Scientist: What is the target?

Colleague: Ferrous iron transport protein A from Helicobacter, or possibly one domain of it. The site combines a helical stretch with nearby strands and loops.

Scientist: The target sequence is: MTLYEGKKGNNYKITALKTTDTAIKYRLISMGIYKNAQVKLCNHTLKKSTLSVLVGGVQVALRDSEAREIEVCAV

The starting binder is a nanobody: EVQLVESGGGVVQPGGSLRLSCVASRITVSKTFMAWYRQTPGNQRDWLATIFENGLTFYADSVKGRFTVSRDNAKNTVYLQMNSLRPEDTALYYCRDMIYDYWGQGTLVTVSS

Backbone model:
Amino acid sequence: MTLYEGKKGNNYKITALKTTDTAIKYRLISMGIYKNAQVKLCNHTLKKSTLSVLVGGVQVALRDSEAREIEVCAV
Amino acid sequence: EVQLVESGGGVVQPGGSLRLSCVASRITVSKTFMAWYRQTPGNQRDWLATIFENGLTFYADSVKGRFTVSRDNAKNTVYLQMNSLRPEDTALYYCRDMIYDYWGQGTLVTVSS
């Protein structure tokens, strides 16, 4: 499953970054989003165009297109 | 042993500019990922910008085009240039070494009329 399909309030572990686009990959890493990082889905807009997540104790805003590139498993 | 010390915060009018500094000791800023965050009362710290060891930079959408992260390797210092400041930029600003997970104590920026 991807982080986009996650439930508000749940914790996930990142299993992979699906994207092959180097610029998207580096942007995700720059926010602290990489394999084995633990994330909590905190909130999202009504249309899920933006997701707020907690990773490493800090909050990051993800676009829906970014969240769809992040494979996760439930923890 | 590792210390990150932020400075350059203060009171500024909307539309104004400030440059924050983060001086590092016991780590080399060009050999790690350095990042800036900010925090308002009652909220988590929000990611703003990261500079990679190779000099690549990335920004949160909320600050892109207004804020610039840079560094001076000779001074072992990372900067955040903040332009076109708005009242919603009022916060405590932190720098962080993302590899070894060290944080500074923060510098306060107040944007008010």
């Amino acid at each position: 499953m991807t982080l986009y399909e996650g439930k508000k309030g749940n914790n996930y572990k990142i299993t992979a970054l699906k994207t092959t686009d180097t610029a998207i990959k580096y942007r995700l890493i720059s926010m602290g989003i990489y394999k084995n990082a633990q994330v909590k889905l905190c909130n999202h807009t009504l249309k899920k165009s933006t997701l707020s997540v907690l990773v490493g104790g800090v909050q990051v805003a993800l676009r829906d297109s970014e969240a769809r590139e992040i494979e996760v498993c439930a923890v | 042993e590792v210390q990150l010390v932020e400075s350059g915060g203060g009171v500024v009018q909307p539309g104004g500019s400030l440059r924050l500094s983060c001086v590092a000791s016991r780590i080399t800023v060009s050999k790690t990922f350095m990042a800036w965050y900010r925090q308002t009362p009652g909220n988590q710290r929000d990611w703003l910008a990261t500079i990679f060891e190779n000099g690549l930079t990335f920004y949160a959408d909320s600050v892109k085009g207004r804020f610039t992260v840079s560094r001076d390797n000779a001074k072992n210092t990372v900067y955040l240039q903040m332009n076109s400041l708005r009242p919603e930029d009022t916060a405590l600003y932190y720098c962080r070494d993302m590899i070894y997970d060290y944080w500074g104590q923060g510098t306060l920026v107040t944007v008010s009329s």

How do they meet?

Colleague: Every structure and binding effect here is computed, not measured, and numbering is sequential along each chain, not by an antibody scheme. The binder's CDR2 loop lies against the target's helical Tyr26, Arg27, Ile29 and Ser30, while its framework reaches the strand residues Leu54, Val58, Gln59 and Arg63. Each design is compared with the reference, the best so far.

Scientist: The binder's Phe58, in CDR2, rests against target Tyr26, Arg27 and Ser30. What is the net effect of p.Phe58Leu?

Colleague: A large predicted loss in binding, with no reliable placement on the target. Leucine is still hydrophobic, but probably cannot cover that helical surface as a flat ring does.

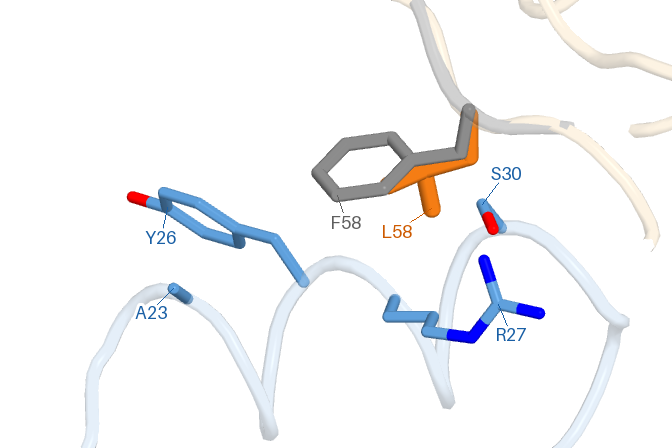
The p.Phe58Leu variant laid onto the reference pose near target Ala23, Tyr26, Arg27 and Ser30, with the old side chain gray, the new one orange and target residues blue. Each close-up shows one of several predicted models, with close polar atoms joined by dashes; the text counts only contacts that most of the models share.

Scientist: Leu56, also in the binder's CDR2, touches target Tyr26. Should I expect p.Leu56Phe to boost binding?

Colleague: No, expect a decline. The phenylalanine still meets Tyr26, and the binder's Met98 gains contact with target Ser30. The ring may fit less comfortably than leucine, but the contacts don't explain the loss.

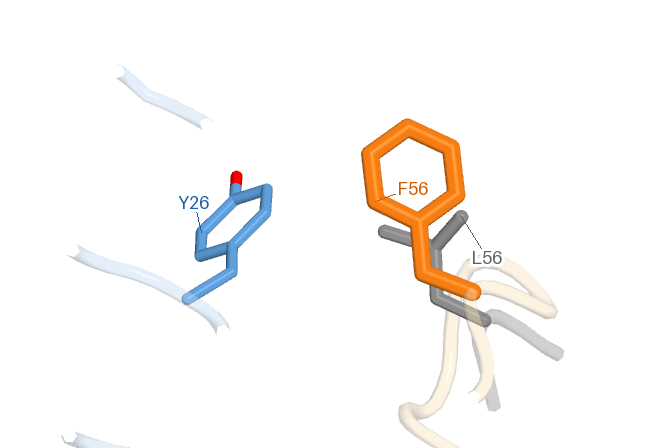
Close-up of p.Leu56Phe with target Tyr26.

Scientist: Where does p.Asp101Gly stand relative to the reference?

Colleague: Asp101, in the binder's CDR3, has no lasting contact with the target, and the mutant is predicted to fall behind. Glycine makes no steady contact either, although the binder's Phe33 now settles against target Ile29. The cost is presumably indirect, perhaps because glycine loosens the loop.

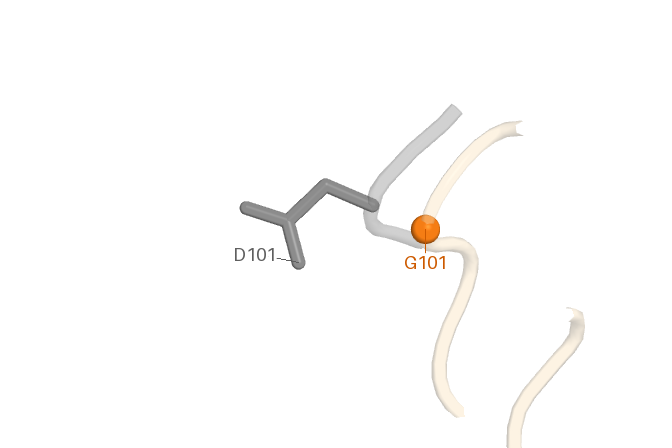
Close-up of p.Asp101Gly, with no target residue near enough to draw.

Scientist: What is the net effect of p.Phe58Trp, enlarging the binder's ring against target Tyr26, Arg27 and Ser30?

Colleague: A large net loss is predicted, and the binder finds no convincing pose. Being aromatic is apparently not enough. Leucine and tryptophan together suggest a space closely matched to phenylalanine's shape.

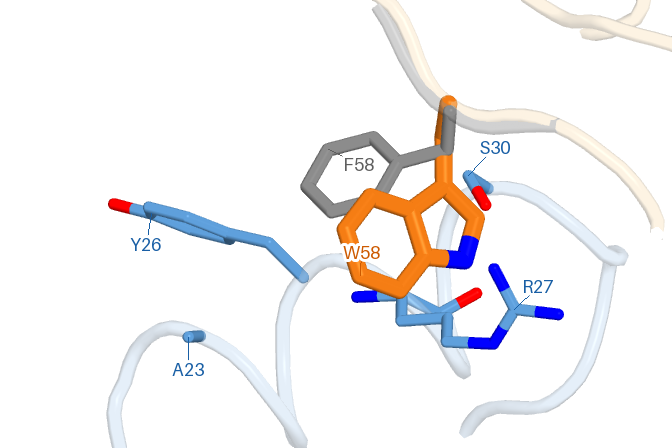
The p.Phe58Trp variant laid onto the reference pose near target Ala23, Tyr26, Arg27 and Ser30.

Scientist: The binder's Phe52, in CDR2, lies against target Ile29 and Ser30. Should I expect a boost from p.Phe52His?

Colleague: No, expect a steep decline. The modelled placement becomes uncertain. Histidine keeps a ring, but a smaller, more polar one, likely a poor partner for the hydrophobic side chain of Ile29.

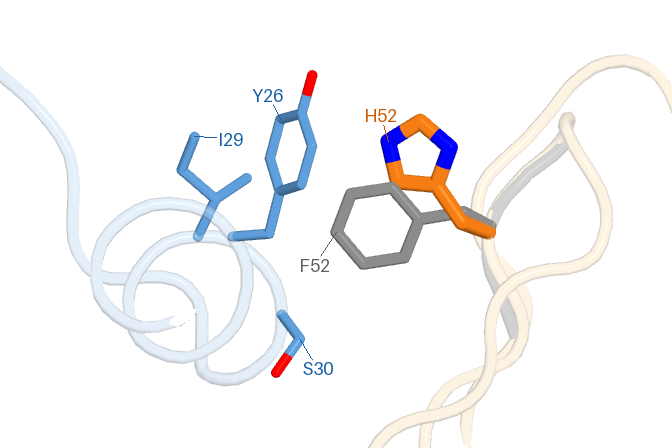
The p.Phe52His variant laid onto the reference pose near target Tyr26, Ile29 and Ser30.

Scientist: Where does p.Tyr59Ile stand against the reference?

Colleague: Tyr59, in the binder's CDR2, hydrogen-bonds through its backbone to target Arg27. The mutant is predicted to come out ahead, so it becomes the reference. Isoleucine keeps that bond and adds no contact. Its beta-branched side chain favors an extended backbone and might steady this segment, though that is only an inference.

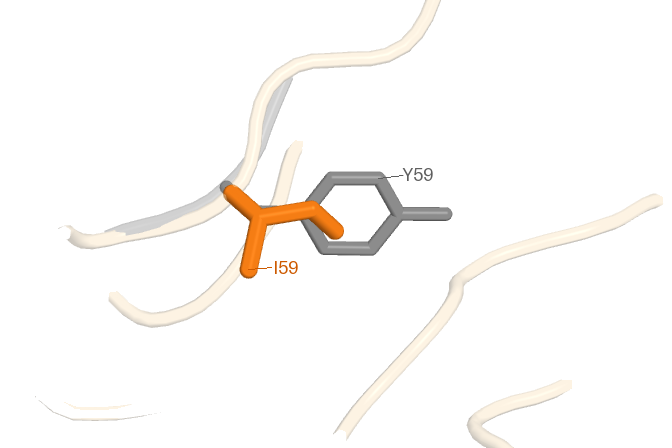
Close-up of p.Tyr59Ile, with no target residue near enough to draw.

Scientist: The binder's Thr50, in CDR2, sits against target Ser30 and hydrogen-bonds to its backbone. What is the net effect of p.Thr50Leu?

Colleague: A large computed loss, leaving no dependable pose. Leucine has no hydroxyl to offer that backbone, and its extra bulk probably crowds a close approach to the helix.

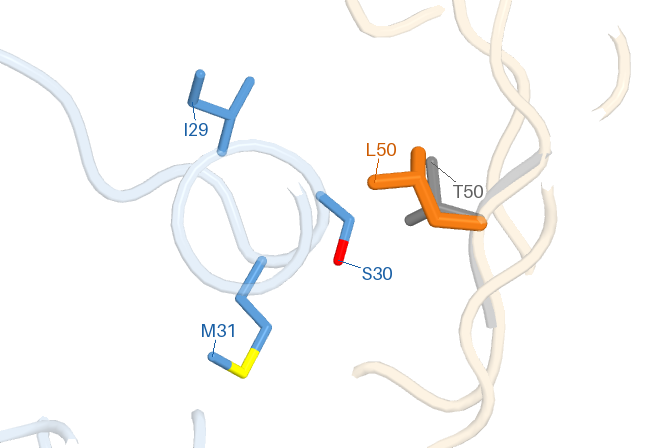
The p.Thr50Leu variant laid onto the reference pose near target Ile29, Ser30 and Met31.

Scientist: Phe33, in the binder's CDR1, only grazes target Ile29. Should I expect p.Phe33Leu to boost binding?

Colleague: Yes, a boost is predicted, and this design becomes the reference, carrying p.Phe33Leu/p.Tyr59Ile. Leucine also just brushes Ile29, so the contact itself doesn't explain the gain. A smaller hydrophobic side chain may leave its neighbors more room to settle.

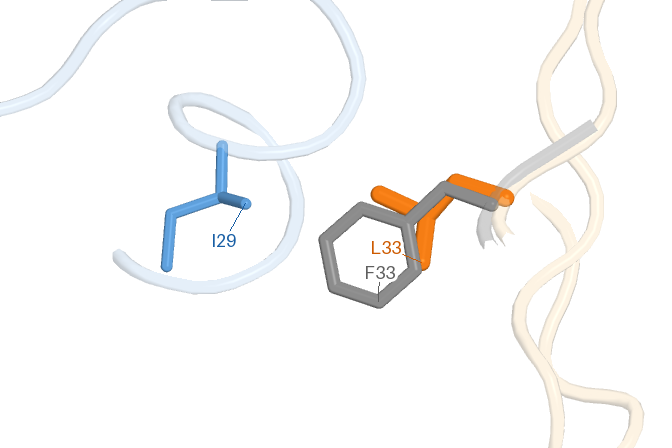
Close-up of p.Phe33Leu with target Ile29.

Scientist: In this reference, the binder's Phe58 still covers target Tyr26, Arg27 and Ser30. Where does p.Phe58Gln stand?

Colleague: Far behind in predicted binding, without a trustworthy pose. Glutamine can form hydrogen bonds, but a flexible polar chain seems a poor replacement for a broad nonpolar face.

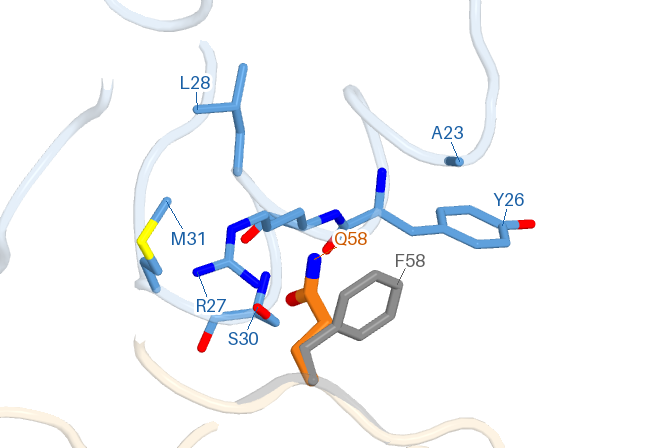
The p.Phe58Gln variant laid onto the reference pose near target residues including Tyr26, Arg27 and Ser30.

Scientist: What is the net effect of p.Phe52Leu?

Colleague: The binder's Phe52 now touches target Tyr26 as well as Ile29 and Ser30, and the mutation brings a large predicted loss. Leucine retains only Tyr26, and the binder's Trp47 stops packing against Ser30. The full ring seems necessary to span this patch, and it may help seat the neighboring framework.

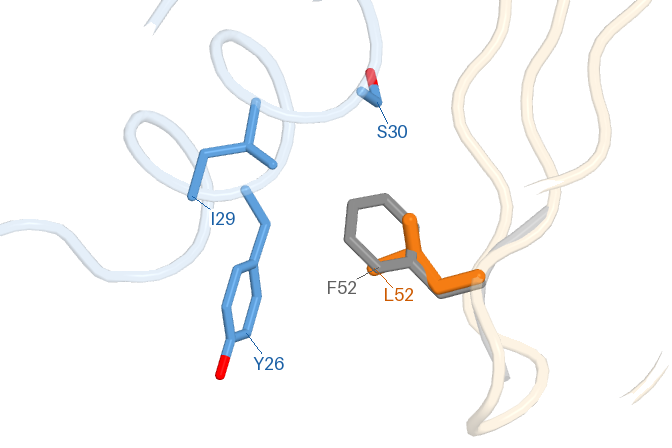
Close-up of p.Phe52Leu with target Tyr26, Ile29 and Ser30.

Scientist: Should I expect a boost from p.Thr50Tyr, where the binder's threonine touches target Ser30 and bonds to its backbone?

Colleague: No, expect a sharp decline, with no clear position for the binder. Tyrosine has a hydroxyl, but at the far end of a bulky ring. As with leucine, the likely problem is too much volume and no donor close to the main chain.

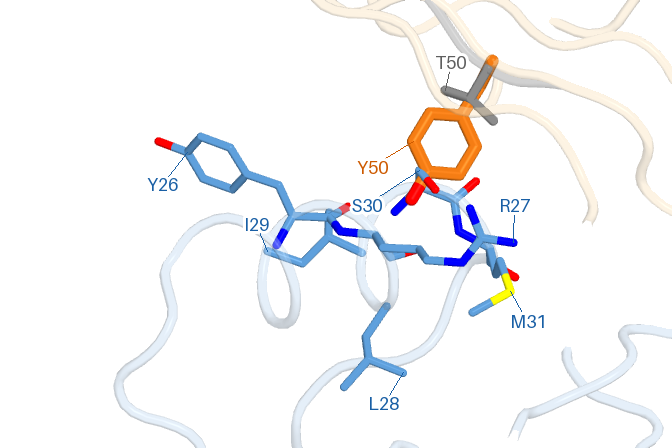
The p.Thr50Tyr variant laid onto the reference pose near target residues including Ile29, Ser30 and Met31.

Scientist: And p.Phe58Tyr, which adds a hydroxyl to the binder's ring against target Tyr26, Arg27 and Ser30? Where does that stand?

Colleague: It is predicted to be far behind the reference. Tyrosine keeps those contacts, and the binder's Lys64 is no longer close to the like-charged target Arg63, which would ordinarily help. So the contacts don't account for the drop. Perhaps a space suited to phenylalanine cannot accommodate the hydroxyl or give it a partner.

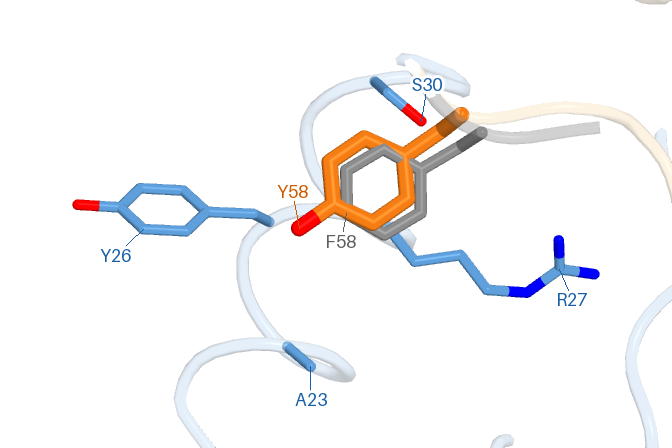
Close-up of p.Phe58Tyr with target Ala23, Tyr26, Arg27 and Ser30.

Scientist: Met98, in the binder's CDR3, leans on target Ser30 in the current reference. What is the net effect of p.Met98Gly?

Colleague: A large predicted loss, and the pose becomes doubtful. Glycine removes the side chain altogether, probably leaving a gap beside Ser30 and making the loop more mobile.

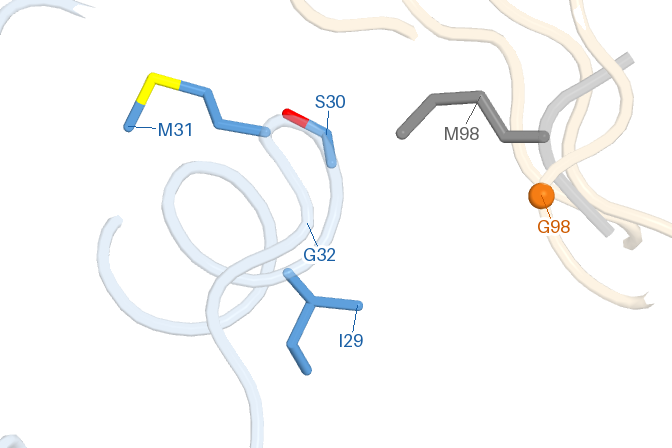
Close-up of p.Met98Gly with target Ile29, Ser30, Met31 and Gly32.

Scientist: Should I expect a boost from p.Met98Leu, putting a similarly sized hydrophobic residue at that contact with target Ser30?

Colleague: No, expect a large decline, even though leucine still touches Ser30. Keeping the contact is apparently insufficient. Methionine's unbranched, flexible chain may fill a shape that glycine leaves empty and leucine cannot follow.

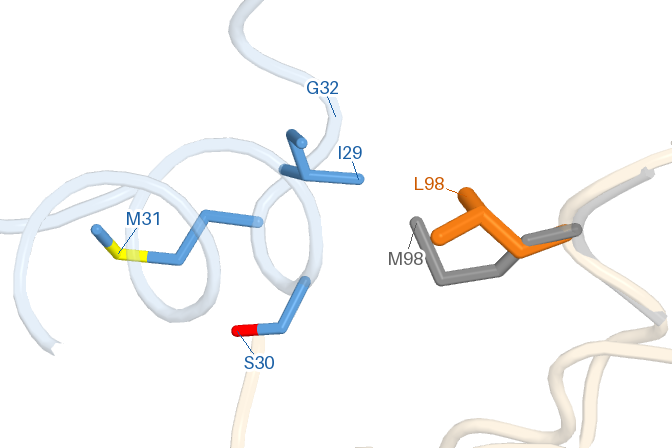
Close-up of p.Met98Leu with target Ile29, Ser30, Met31 and Gly32.

Scientist: Where does p.Phe52Tyr stand, at the binder's ring spanning target Tyr26, Ile29 and Ser30?

Colleague: Far behind the reference in the predictions, with no settled binding mode. The hydroxyl adds both length and polarity. Taken with histidine and leucine, this suggests the patch needs a nonpolar ring of just phenylalanine's size.

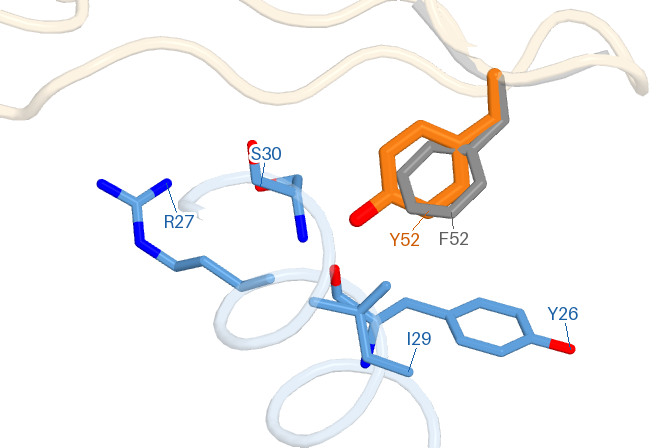
The p.Phe52Tyr variant laid onto the reference pose near target Tyr26, Arg27, Ile29 and Ser30.

Scientist: What is the net effect of p.Phe58Pro on the binder's contact with target Tyr26, Arg27 and Ser30?

Colleague: A large net loss is expected, and no pose is well supported. Proline lacks the broad aromatic face. It also constrains the backbone, which could disturb the bond from the binder's adjacent Ile59 to Arg27.

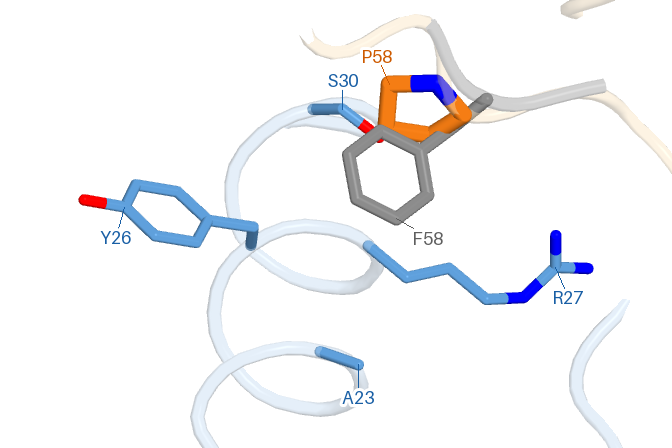
Close-up of p.Phe58Pro with target Ala23, Tyr26, Arg27 and Ser30.

Scientist: Should I expect p.Phe58Leu to boost binding now that the reference carries p.Phe33Leu/p.Tyr59Ile, with the ring still against target Tyr26, Arg27 and Ser30?

Colleague: No, expect a steep decline again, with no reliable placement. The improvements elsewhere do not appear to reduce the binder's dependence on this ring.

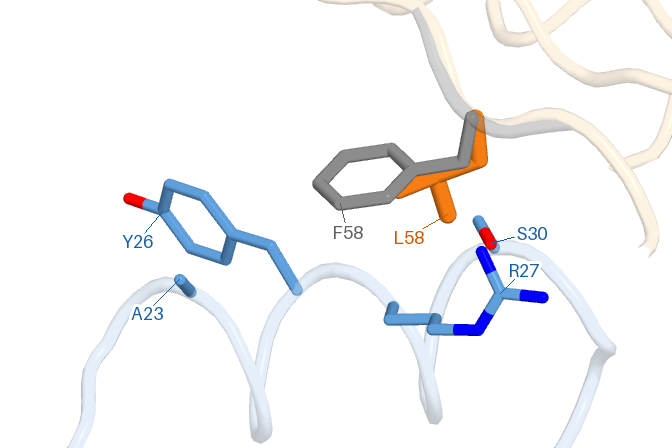
The p.Phe58Leu variant laid onto the reference pose near target Ala23, Tyr26, Arg27 and Ser30.

Scientist: Which design is best overall?

Colleague: The one carrying p.Phe33Leu/p.Tyr59Ile. It is predicted to bind far better than the start, and its modelled interface is confident. Its sequence is: EVQLVESGGGVVQPGGSLRLSCVASRITVSKTLMAWYRQTPGNQRDWLATIFENGLTFIADSVKGRFTVSRDNAKNTVYLQMNSLRPEDTALYYCRDMIYDYWGQGTLVTVSS

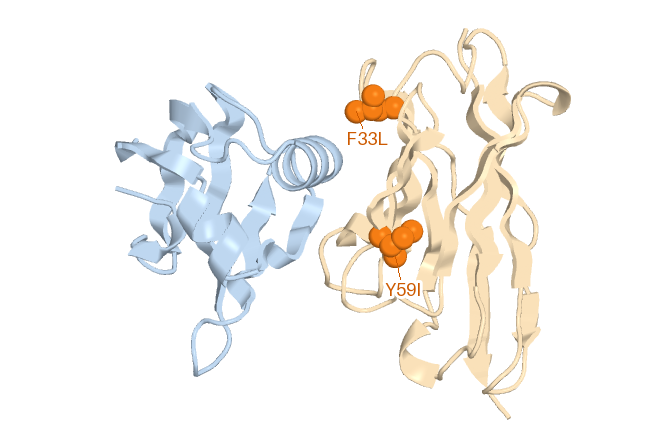
The whole final complex, with the target pale blue, the binder pale orange and the side chains changed by p.Phe33Leu/p.Tyr59Ile as orange spheres.

Scientist: So what does this target want from a binder?

Colleague: The predictions favor a close fit around the target's helical Tyr26, Arg27, Ile29 and Ser30. On the binder, that means phenylalanine at 52 and 58, a small hydrogen-bonding threonine at 50 and a flexible methionine at 98. Leucine is preferred to phenylalanine at 56, and aspartate to glycine at 101.

The framework supplies the rest of the modelled interface, though no mutation tests it. The binder's Trp47 packs against target Ser30 and Met31 and hydrogen-bonds to the Ser30 backbone. Its Arg45 and Trp47 pair backbone to backbone with target Gln59. Its Tyr37 and Trp103 cover target Val58, its Gln44 meets target Leu54, and its Asp61 forms salt bridges with target Arg27 and Arg63.

The predicted gains come from replacing peripheral aromatics with smaller hydrophobic residues, leucine at binder position 33 and isoleucine at 59, while keeping the backbone bond to target Arg27. The predictions argue against adding bulk at 50, shortening or branching 98, and altering either central phenylalanine, even by a hydroxyl.